Recognition of an M67 Family Metallopeptidase by a Designed Minibinder

The target was an M67 family metallopeptidase from Cohnella, possibly a single domain of the full protein. Enzymes of this family typically use a bound zinc ion to cleave their substrates. The binder was a minibinder of 65 residues. Structures and effects on binding alike were computed with a model; nothing was measured in the laboratory.

Target sequence: MSNVMSVKLAQQMNNDLIAACRSRLPQEACGVIYGKKSESGETLIPDGFSLVRNVSSSANDSFAFDRNDWIAACYEAQKNQRHIVGVFHSHPAGTCAPSVRDEQALVPWESYWIVGFAGPHPNTAVFKHTGDEWIPLPLTCVP

Starting design: MKIINFDKKYSKKELLKILREIKEELEKKGAAVAFLKERDEKGNIVVLVLIVLDGELTILRFIEE

Co-folded model of the target and the binder:
Amino acid sequence: MSNVMSVKLAQQMNNDLIAACRSRLPQEACGVIYGKKSESGETLIPDGFSLVRNVSSSANDSFAFDRNDWIAACYEAQKNQRHIVGVFHSHPAGTCAPSVRDEQALVPWESYWIVGFAGPHPNTAVFKHTGDEWIPLPLTCVP
Amino acid sequence: MKIINFDKKYSKKELLKILREIKEELEKKGAAVAFLKERDEKGNIVVLVLIVLDGELTILRFIEE
């Protein structure tokens, strides 16, 4: 389990993430979150994202990362001295709550980001996973 | 590119701990580290650790029980 306790997110990055996820509808979008942690390790400070092609056979309600896009994201992160601090995916017709499939695909990311499109406005939520349960991380959007 | 295969089958709990430790240690050395879960041709759950350091890709391959 990561010791991240909160996320400090630029509003423009949230807007861009939602727009990127919307561009893939009705398919689930997915990808990586770049960023760093505060000196204490308790605050996550994201600074960007990359879409990764969703190659799932059921892309409207699941996701699977394209291996080549994933490798490219790793090279870009290393080249730019950034860390991959999380993954994101979207729920084209659902809320931003984690699903049973999200649990089954678990690997130990510092953060898990979900953009939900159920309802009048899309919502972004960020979580960590203890190994037993999802814990929402407070998200502070800043200008 | 270097691929290292581990022939032990790991429980999900064991693997989550190992993967976290690998990421933390290698990131201190300047690596970018990512995980990818897939199924092989025999239906085994395979977890790949993608490590990029100094422009070189290493892939660790684990089998999840």
């Amino acid at each position: 389990m990561s010791n991240v306790m909160s996320v400090k997110l630029a509003q423009q990055m949230n807007n861009d993430l939602i727009a990127a996820c919307r561009s893939r509808l009705p398919q689930e979008a997915c990808g990586v979150i770049y960023g760093k942690k505060s000196e204490s390790g308790e605050t996550l400070i994201p600074d960007g994202f990359s879409l990764v092609r969703n190659v799932s056979s059921s892309a409207n309600d699941s996701f699977a990362f394209d291996r080549n896009d994933w490798i490219a994201a790793c090279y870009e992160a290393q080249k730019n001295q950034r860390h991959i601090v999380g993954v994101f995916h979207s729920h084209p017709a659902g809320t931003c709550a984690p699903s049973v499939r999200d649990e089954q695909a678990l690997v130990p990311w510092e953060s898990y980001w979900i953009v939900g499109f159920a309802g009048p406005h899309p919502n972004t939520a960020v979580f960590k996973h203890t190994g037993d349960e999802w814990i929402p991380l407070p998200l502070t959007c800043v200008p | 590119m270097k691929i290292i295969n581990f022939d032990k089958k790991y429980s999900k709990k064991e693997l989550l701990k190992i993967l976290r430790e690998i990421k933390e240690e290698l990131e201190k050395k300047g690596a970018a580290v990512a995980f990818l879960k897939e199924r092989d041709e025999k239906g085994n759950i395979v977890v790949l650790v993608l490590i990029v350091l100094d422009g070189e890709l290493t892939i660790l391959r684990f089998i999840e029980e």

The site on the target combined a helix, which presented Arg67, Trp70, Ile71, Cys74, Tyr75, Ala77 and Gln78, with a loop running from Leu106 to Glu110. Strand residues His83 and Ile84 lay alongside. It was largely hydrophobic, with charges at its margins. The binder met the loop with its first helix and the target's helix with its β-strands. Its strand 2 spanned both: Phe35 reached the loop, while Leu36 covered Phe65, Arg67 and Trp70. At the edges, Lys23 paired with Glu110 and Glu38 with Arg67. This starting design served as the first lead.

1. The first mutant combined L19A, in helix 1, with I45V, in strand 3. Leu19 packed against the target's Pro108, whereas Ile45 had no steady contact with the target. Predicted affinity was essentially unchanged, and the current lead was kept. Ala19 still met Pro108, although the binder's Arg20 lost its contact there. Probably the smaller side chain covered enough of the proline, and position 45 lay too far away to matter.

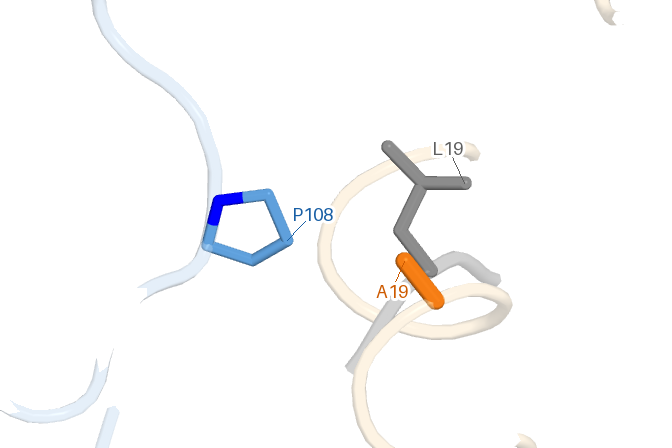
L19A beside the target's Pro108, with the old side chain in gray, the new one in orange and target residues in blue. These views use one predicted model apiece and draw its polar contacts as dashes; the text follows the consensus of the predictions, so the two can differ.

2. The mutation F35L was made in strand 2. Phe35 packed on the target's Val107, Pro108 and Trp109, and its backbone hydrogen-bonded to Trp70. The mutant was predicted to bind less well than the current lead, which stayed in place. Leu35 touched the same three loop residues, but the backbone hydrogen bond disappeared, and the binder's Lys23 lost its links to Ile84 and Glu110. A likely reason is that leucine lacks the broad aromatic face that phenylalanine offers to proline and tryptophan.

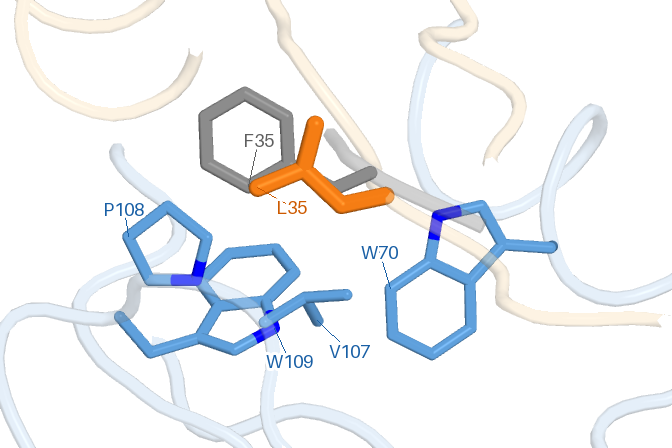
F35L with the target's Trp70, Val107, Pro108 and Trp109.

3. L16A, in helix 1, was paired with E56Y, in strand 4. Leu16 packed on the target's Val107 and Pro108; Glu56 only grazed Tyr75. The pair was predicted to improve binding, and the mutant became the current lead. Ala16 kept Pro108 but gave up Val107, while Tyr56 still merely brushed Tyr75. The contacts do not explain the gain, and neither mutation can be credited separately.

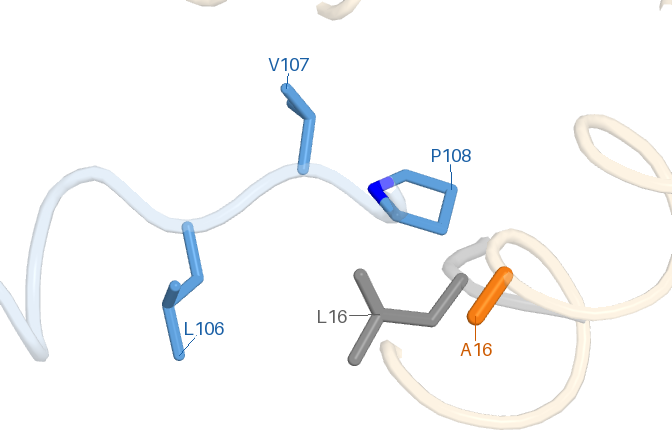
L16A near the target's Leu106, Val107 and Pro108.

4. The next mutant carried A32N, in strand 2, and G55L, in the loop between strands 3 and 4. Ala32 packed on the target's Ala77 and Gln78, and Gly55 lightly touched Tyr75 and Gln78. Predicted affinity was lower, so the current lead remained. Asn32 held the same two contacts, and Leu55 packed on Tyr75, yet the binder's Leu57 lost Ile71 and Leu36 lost Arg67. The larger side chains may have disturbed their neighbors, though the pair leaves the responsible mutation unknown.

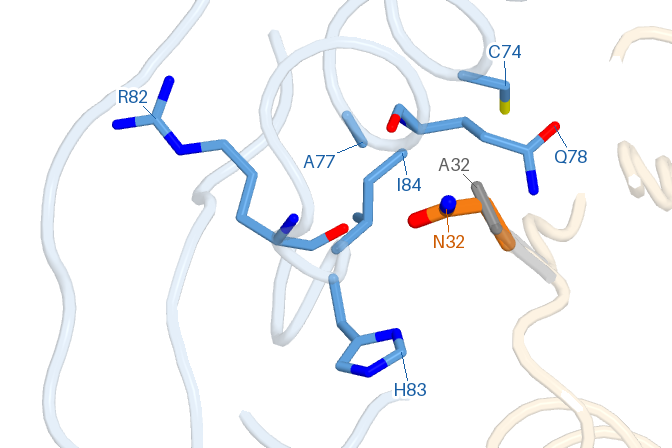
A32N with the target's Cys74, Ala77, Gln78, Arg82, His83 and Ile84.

5. A34I, in strand 2, was combined with L57M, in strand 4. Ala34 packed on the target's Trp70 and Trp109, and Leu57 on Ile71 and Tyr75. This mutant was predicted to impair binding, and the current lead was retained. Ile34 added contacts with Cys74 and Ile84, and Met57 kept those of leucine. However, the binder's Leu50 lost Trp70, and Leu36 lost both Phe65 and Arg67. Extra bulk at position 34 may have pushed these neighbors aside, but the effect of L57M was not isolated.

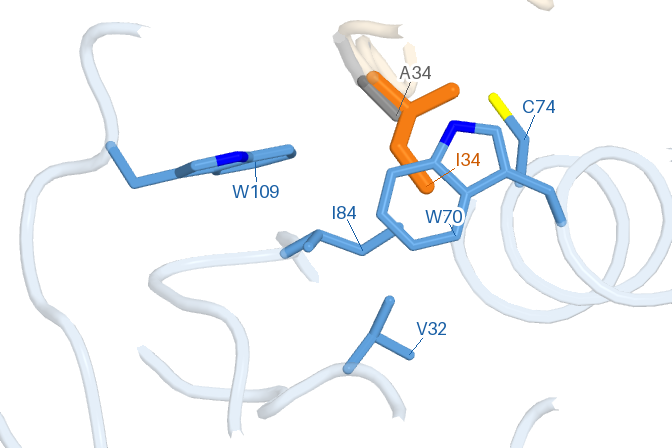
A34I with the target's Val32, Trp70, Cys74, Ile84 and Trp109.

6. Two conservative mutations followed: F35Y, in strand 2, and L50I, in strand 3. Phe35 held the loop at Val107, Pro108 and Trp109 and made its backbone hydrogen bond to Trp70; Leu50 packed on Trp70, Ile71 and Cys74. The prediction showed no real difference from the current lead, which was kept. Tyr35 and Ile50 reproduced every one of these contacts. The likely reason is that an aromatic ring and an aliphatic side chain of similar size were preserved.

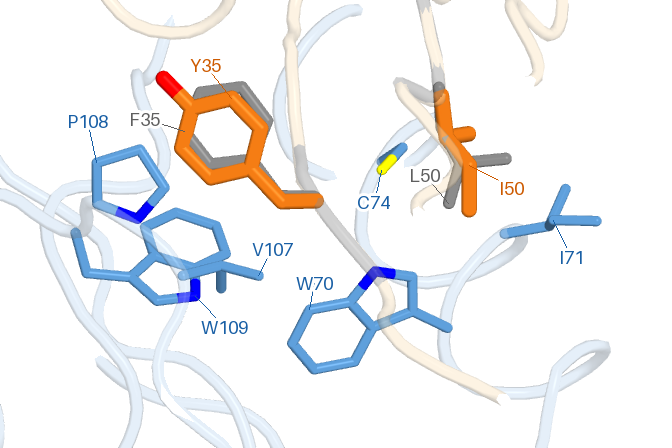
F35Y and L50I with the target's Trp70, Ile71, Cys74, Val107, Pro108 and Trp109.

7. The mutation A34G was tested alone. Ala34 still packed between the target's Trp70 and Trp109. Removing its methyl group was predicted to improve binding, and the mutant became the current lead. Gly34 only grazed the two tryptophans and Cys74. The binder's Ala32 gained Cys74, while Arg20 lost Pro108 and the backbone of Phe35 lost its hydrogen bond to Trp70. The contact changes do not account for the gain; relief of crowding beside two large aromatic residues is a plausible cause.

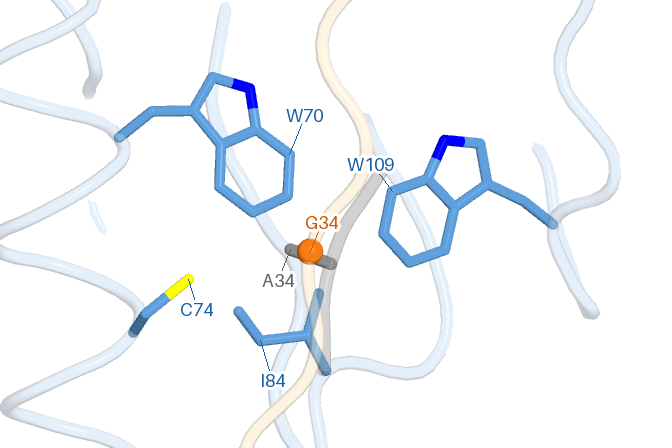
A34G with the target's Trp70, Cys74, Ile84 and Trp109.

8. L50A, in strand 3, came together with D54K, in the loop after that strand. Leu50 packed on the target's Trp70, Ile71 and Cys74, and Asp54 just touched Gln78. The mutant had higher predicted affinity and became the current lead. Ala50 retained Trp70 and Cys74 but not Ile71, and Lys54 still only brushed Gln78. Elsewhere, Phe35 regained its backbone hydrogen bond to Trp70, Arg20 returned to Pro108 and Val47 reached Val107. A smaller residue at 50 may have let the strands settle closer, although D54K could also have contributed.

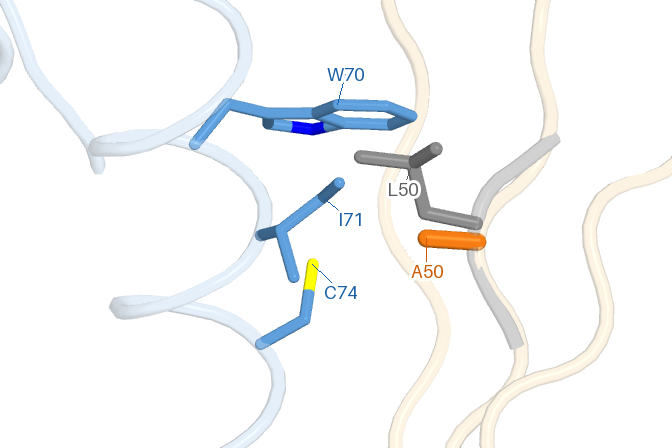
L50A with the target's Trp70, Ile71 and Cys74.

9. K37V was made in strand 2. Lys37 packed on the target's Ala105 and Val107, and its side chain hydrogen-bonded to the backbone of Leu106. Binding was predicted to be about equal, and the current lead was kept. Val37 packed on Gln104 and Val107 without the hydrogen bond. In partial exchange, the binder's Arg39 formed a salt bridge with Glu103, and Lys12 and Glu64 packed on Leu106. These gains probably offset what the lysine had supplied.

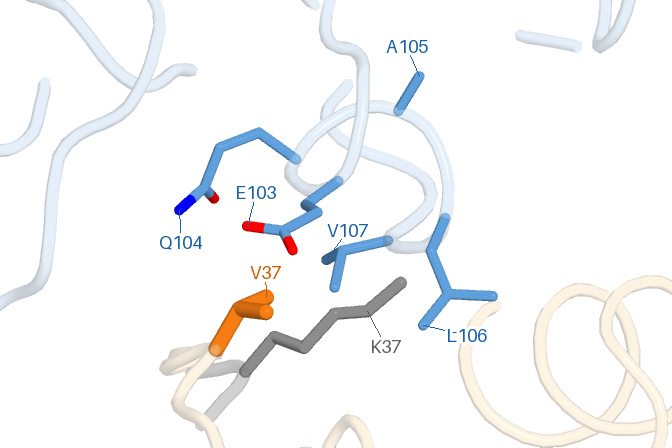
K37V with the target's Glu103, Gln104, Ala105, Leu106 and Val107.

10. K23L replaced a charged residue in helix 1. Lys23 formed a salt bridge with the target's Glu110, hydrogen-bonded through its side chain to the backbone of Ile84 and packed on Trp109. The mutant was predicted to bind more weakly, leaving the current lead in place. Leu23 did no more than graze Glu110. The binder's Arg20 formed a new salt bridge with Glu110, but this evidently did not compensate. The simplest inference is that leucine cannot supply the positive charge and hydrogen bonding that this spot uses.

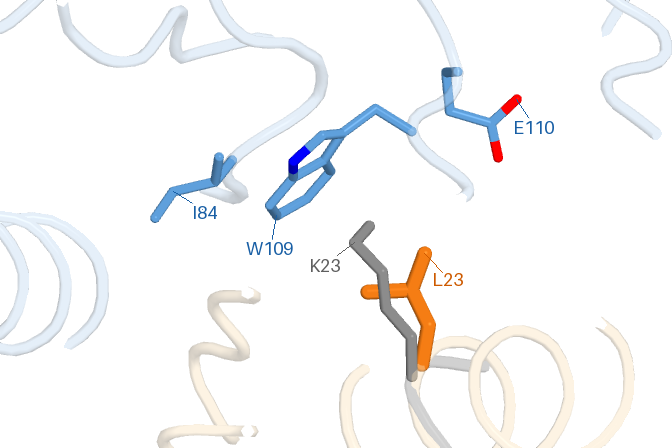
K23L with the target's Ile84, Trp109 and Glu110.

11. R20K, in helix 1, was joined to A32K, in strand 2. Arg20 packed on the target's Pro108, and Ala32 on Ala77 and Gln78. Predicted affinity fell sharply, and the current lead stood. Lys20 only skimmed Met1 and Pro108. Lys32 extended over Gln81 and Arg82 and hydrogen-bonded to the backbone of Arg82. More contacts did not mean better binding here: placing a lysine beside the target's positively charged arginine is a likely penalty, although R20K may have shared in the loss.

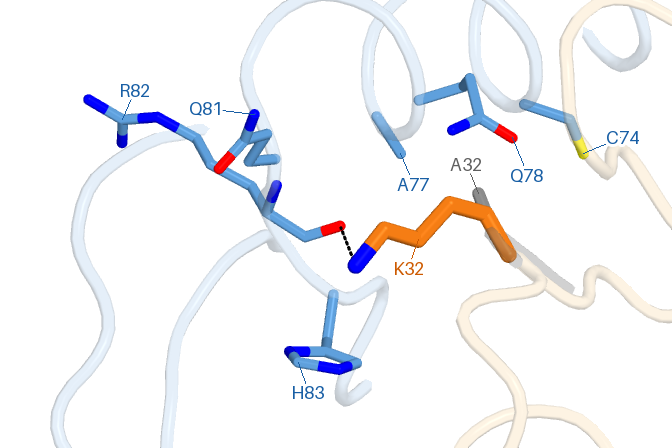
A32K with the target's Cys74, Ala77, Gln78, Gln81, Arg82 and His83.

12. G34I, in strand 2, was combined with G55T, in the loop before strand 4. Gly34 lay lightly against the target's Trp70, Cys74, Ile84 and Trp109; Gly55 grazed Tyr75 and Gln78. Predicted binding was on a par with the current lead, which did not change. Ile34 packed on all four of its neighbors, and the backbone of Thr55 hydrogen-bonded to Tyr75. Meanwhile, the binder's Leu36 lost Arg67, Ala50 lost Cys74 and Ile59 lost Trp70. The added contacts and the lost ones may simply have balanced.

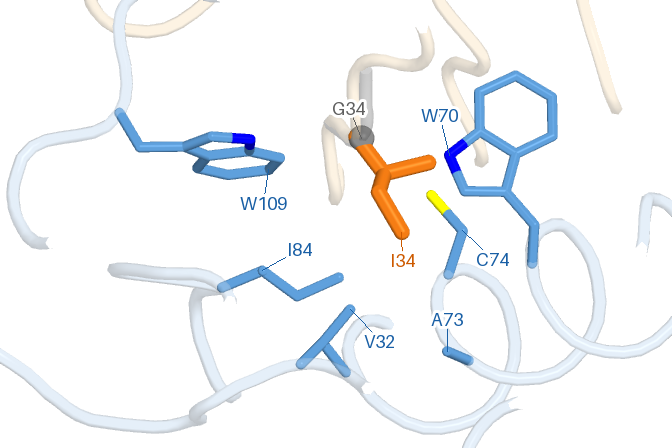
G34I with the target's Val32, Trp70, Ala73, Cys74, Ile84 and Trp109.

13. F35W, in strand 2, accompanied V52I, in strand 3. Phe35 packed on the target's Val107, Pro108 and Trp109 and hydrogen-bonded through its backbone to Trp70; Val52 packed on Cys74, Tyr75 and Gln78. The pair was predicted to impair binding, and the current lead was retained. Both new side chains kept their packing, but the backbone hydrogen bond was lost, as were contacts from the binder's Lys23, Leu36 and Val47. Tryptophan may be too large for this position, though V52I was not tested separately.

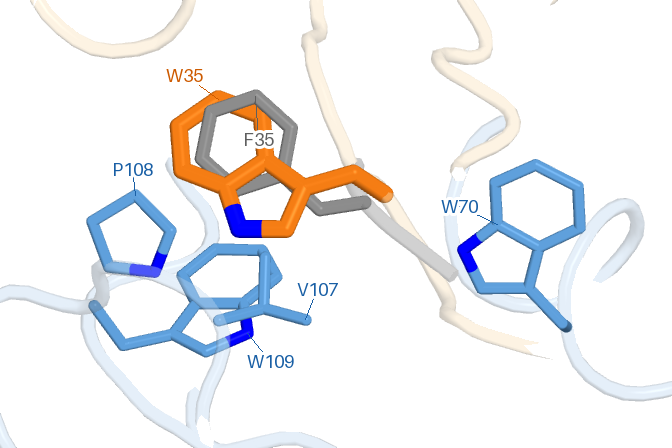
F35W with the target's Trp70, Val107, Pro108 and Trp109.

14. A16G and R20M were both in helix 1, where Ala16 and Arg20 packed on the target's Pro108. The model saw no meaningful change in binding, and the current lead was kept. Gly16 barely reached the proline, while Met20 packed on it and on Glu110. The side chain of the binder's Lys12 also hydrogen-bonded to the backbone of Glu103. Methionine probably maintained the nonpolar contact that arginine had made.

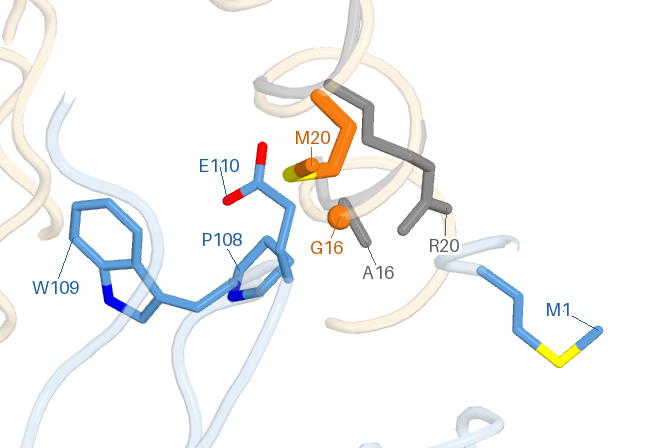
R20M and A16G with the target's Met1, Pro108, Trp109 and Glu110.

15. I22T and L26Y were also in helix 1, where neither Ile22 nor Leu26 had a steady contact with the target. Predicted affinity was level with that of the current lead, which was kept. Thr22 and Tyr26 likewise made no steady contact, and the only loss was that of the binder's Val47 with Val107. Their distance from the target probably explains the small effect.

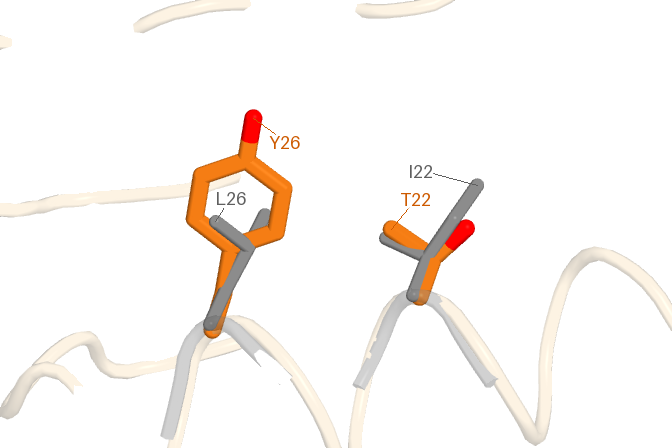
I22T and L26Y, with no target residue close enough to be drawn.

16. L53K lay at the end of strand 3, where Leu53 only grazed the target's Gln78. The mutation was predicted to be neutral, and the current lead was unchanged. Lys53 touched Gln78 just as lightly, so exchanging a nonpolar side chain for a charged one probably had little to act on.

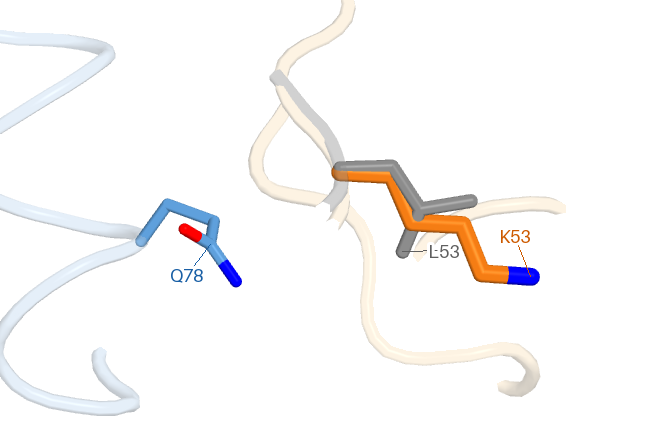
L53K beside the target's Gln78.

The best design overall was therefore the mutant from paragraph 8, carrying L16A, A34G, L50A, D54K and E56Y. Its predicted affinity was far higher than that of the starting design, and its modelled interface was confident.

Final design: MKIINFDKKYSKKELAKILREIKEELEKKGAAVGFLKERDEKGNIVVLVAIVLKGYLTILRFIEE

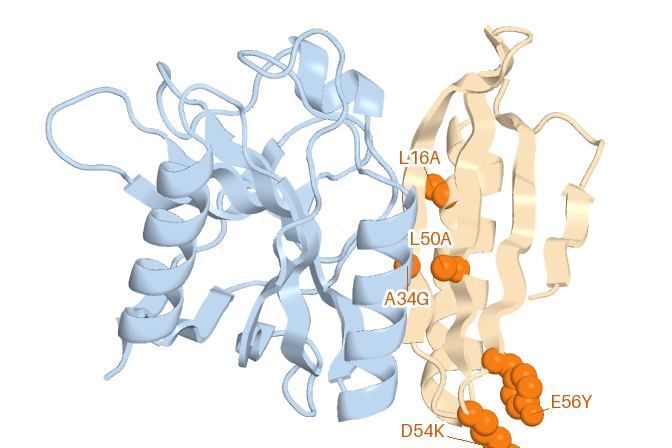
The whole final complex, with the target in pale blue, the binder in pale orange and the side chains that differ from the start as orange spheres.

What this target wants from a binder

The predictions favored an aromatic residue of moderate size at position 35, facing Val107, Pro108 and Trp109 of the target. Phenylalanine served well and tyrosine appeared equivalent; leucine was worse, as was tryptophan when paired with V52I. Position 23 favored lysine, which could answer Glu110 and reach the backbone of Ile84.

Against the target's helix, small residues did best. Glycine at 34 was the clearest gain, since it was tested alone; isoleucine there was worse in one pair and neutral in another. Alanine at 50 came with a gain, shared with D54K. Alanine at 32 is best left alone: asparagine and especially lysine accompanied losses, and a positive charge near Arg82 looks unwise.

Near Pro108, positions 16 and 19 tolerated smaller residues, and position 20 accepted methionine. Position 37 accepted valine as well as lysine. Leu36 over Trp70 and Glu38 beside Arg67 remained part of the interface throughout, but neither was varied, so their importance is only inferred. The broader lesson is that a longer contact list did not guarantee better predicted binding: fit beside the tryptophans and well-matched charge at the edges were the better guides.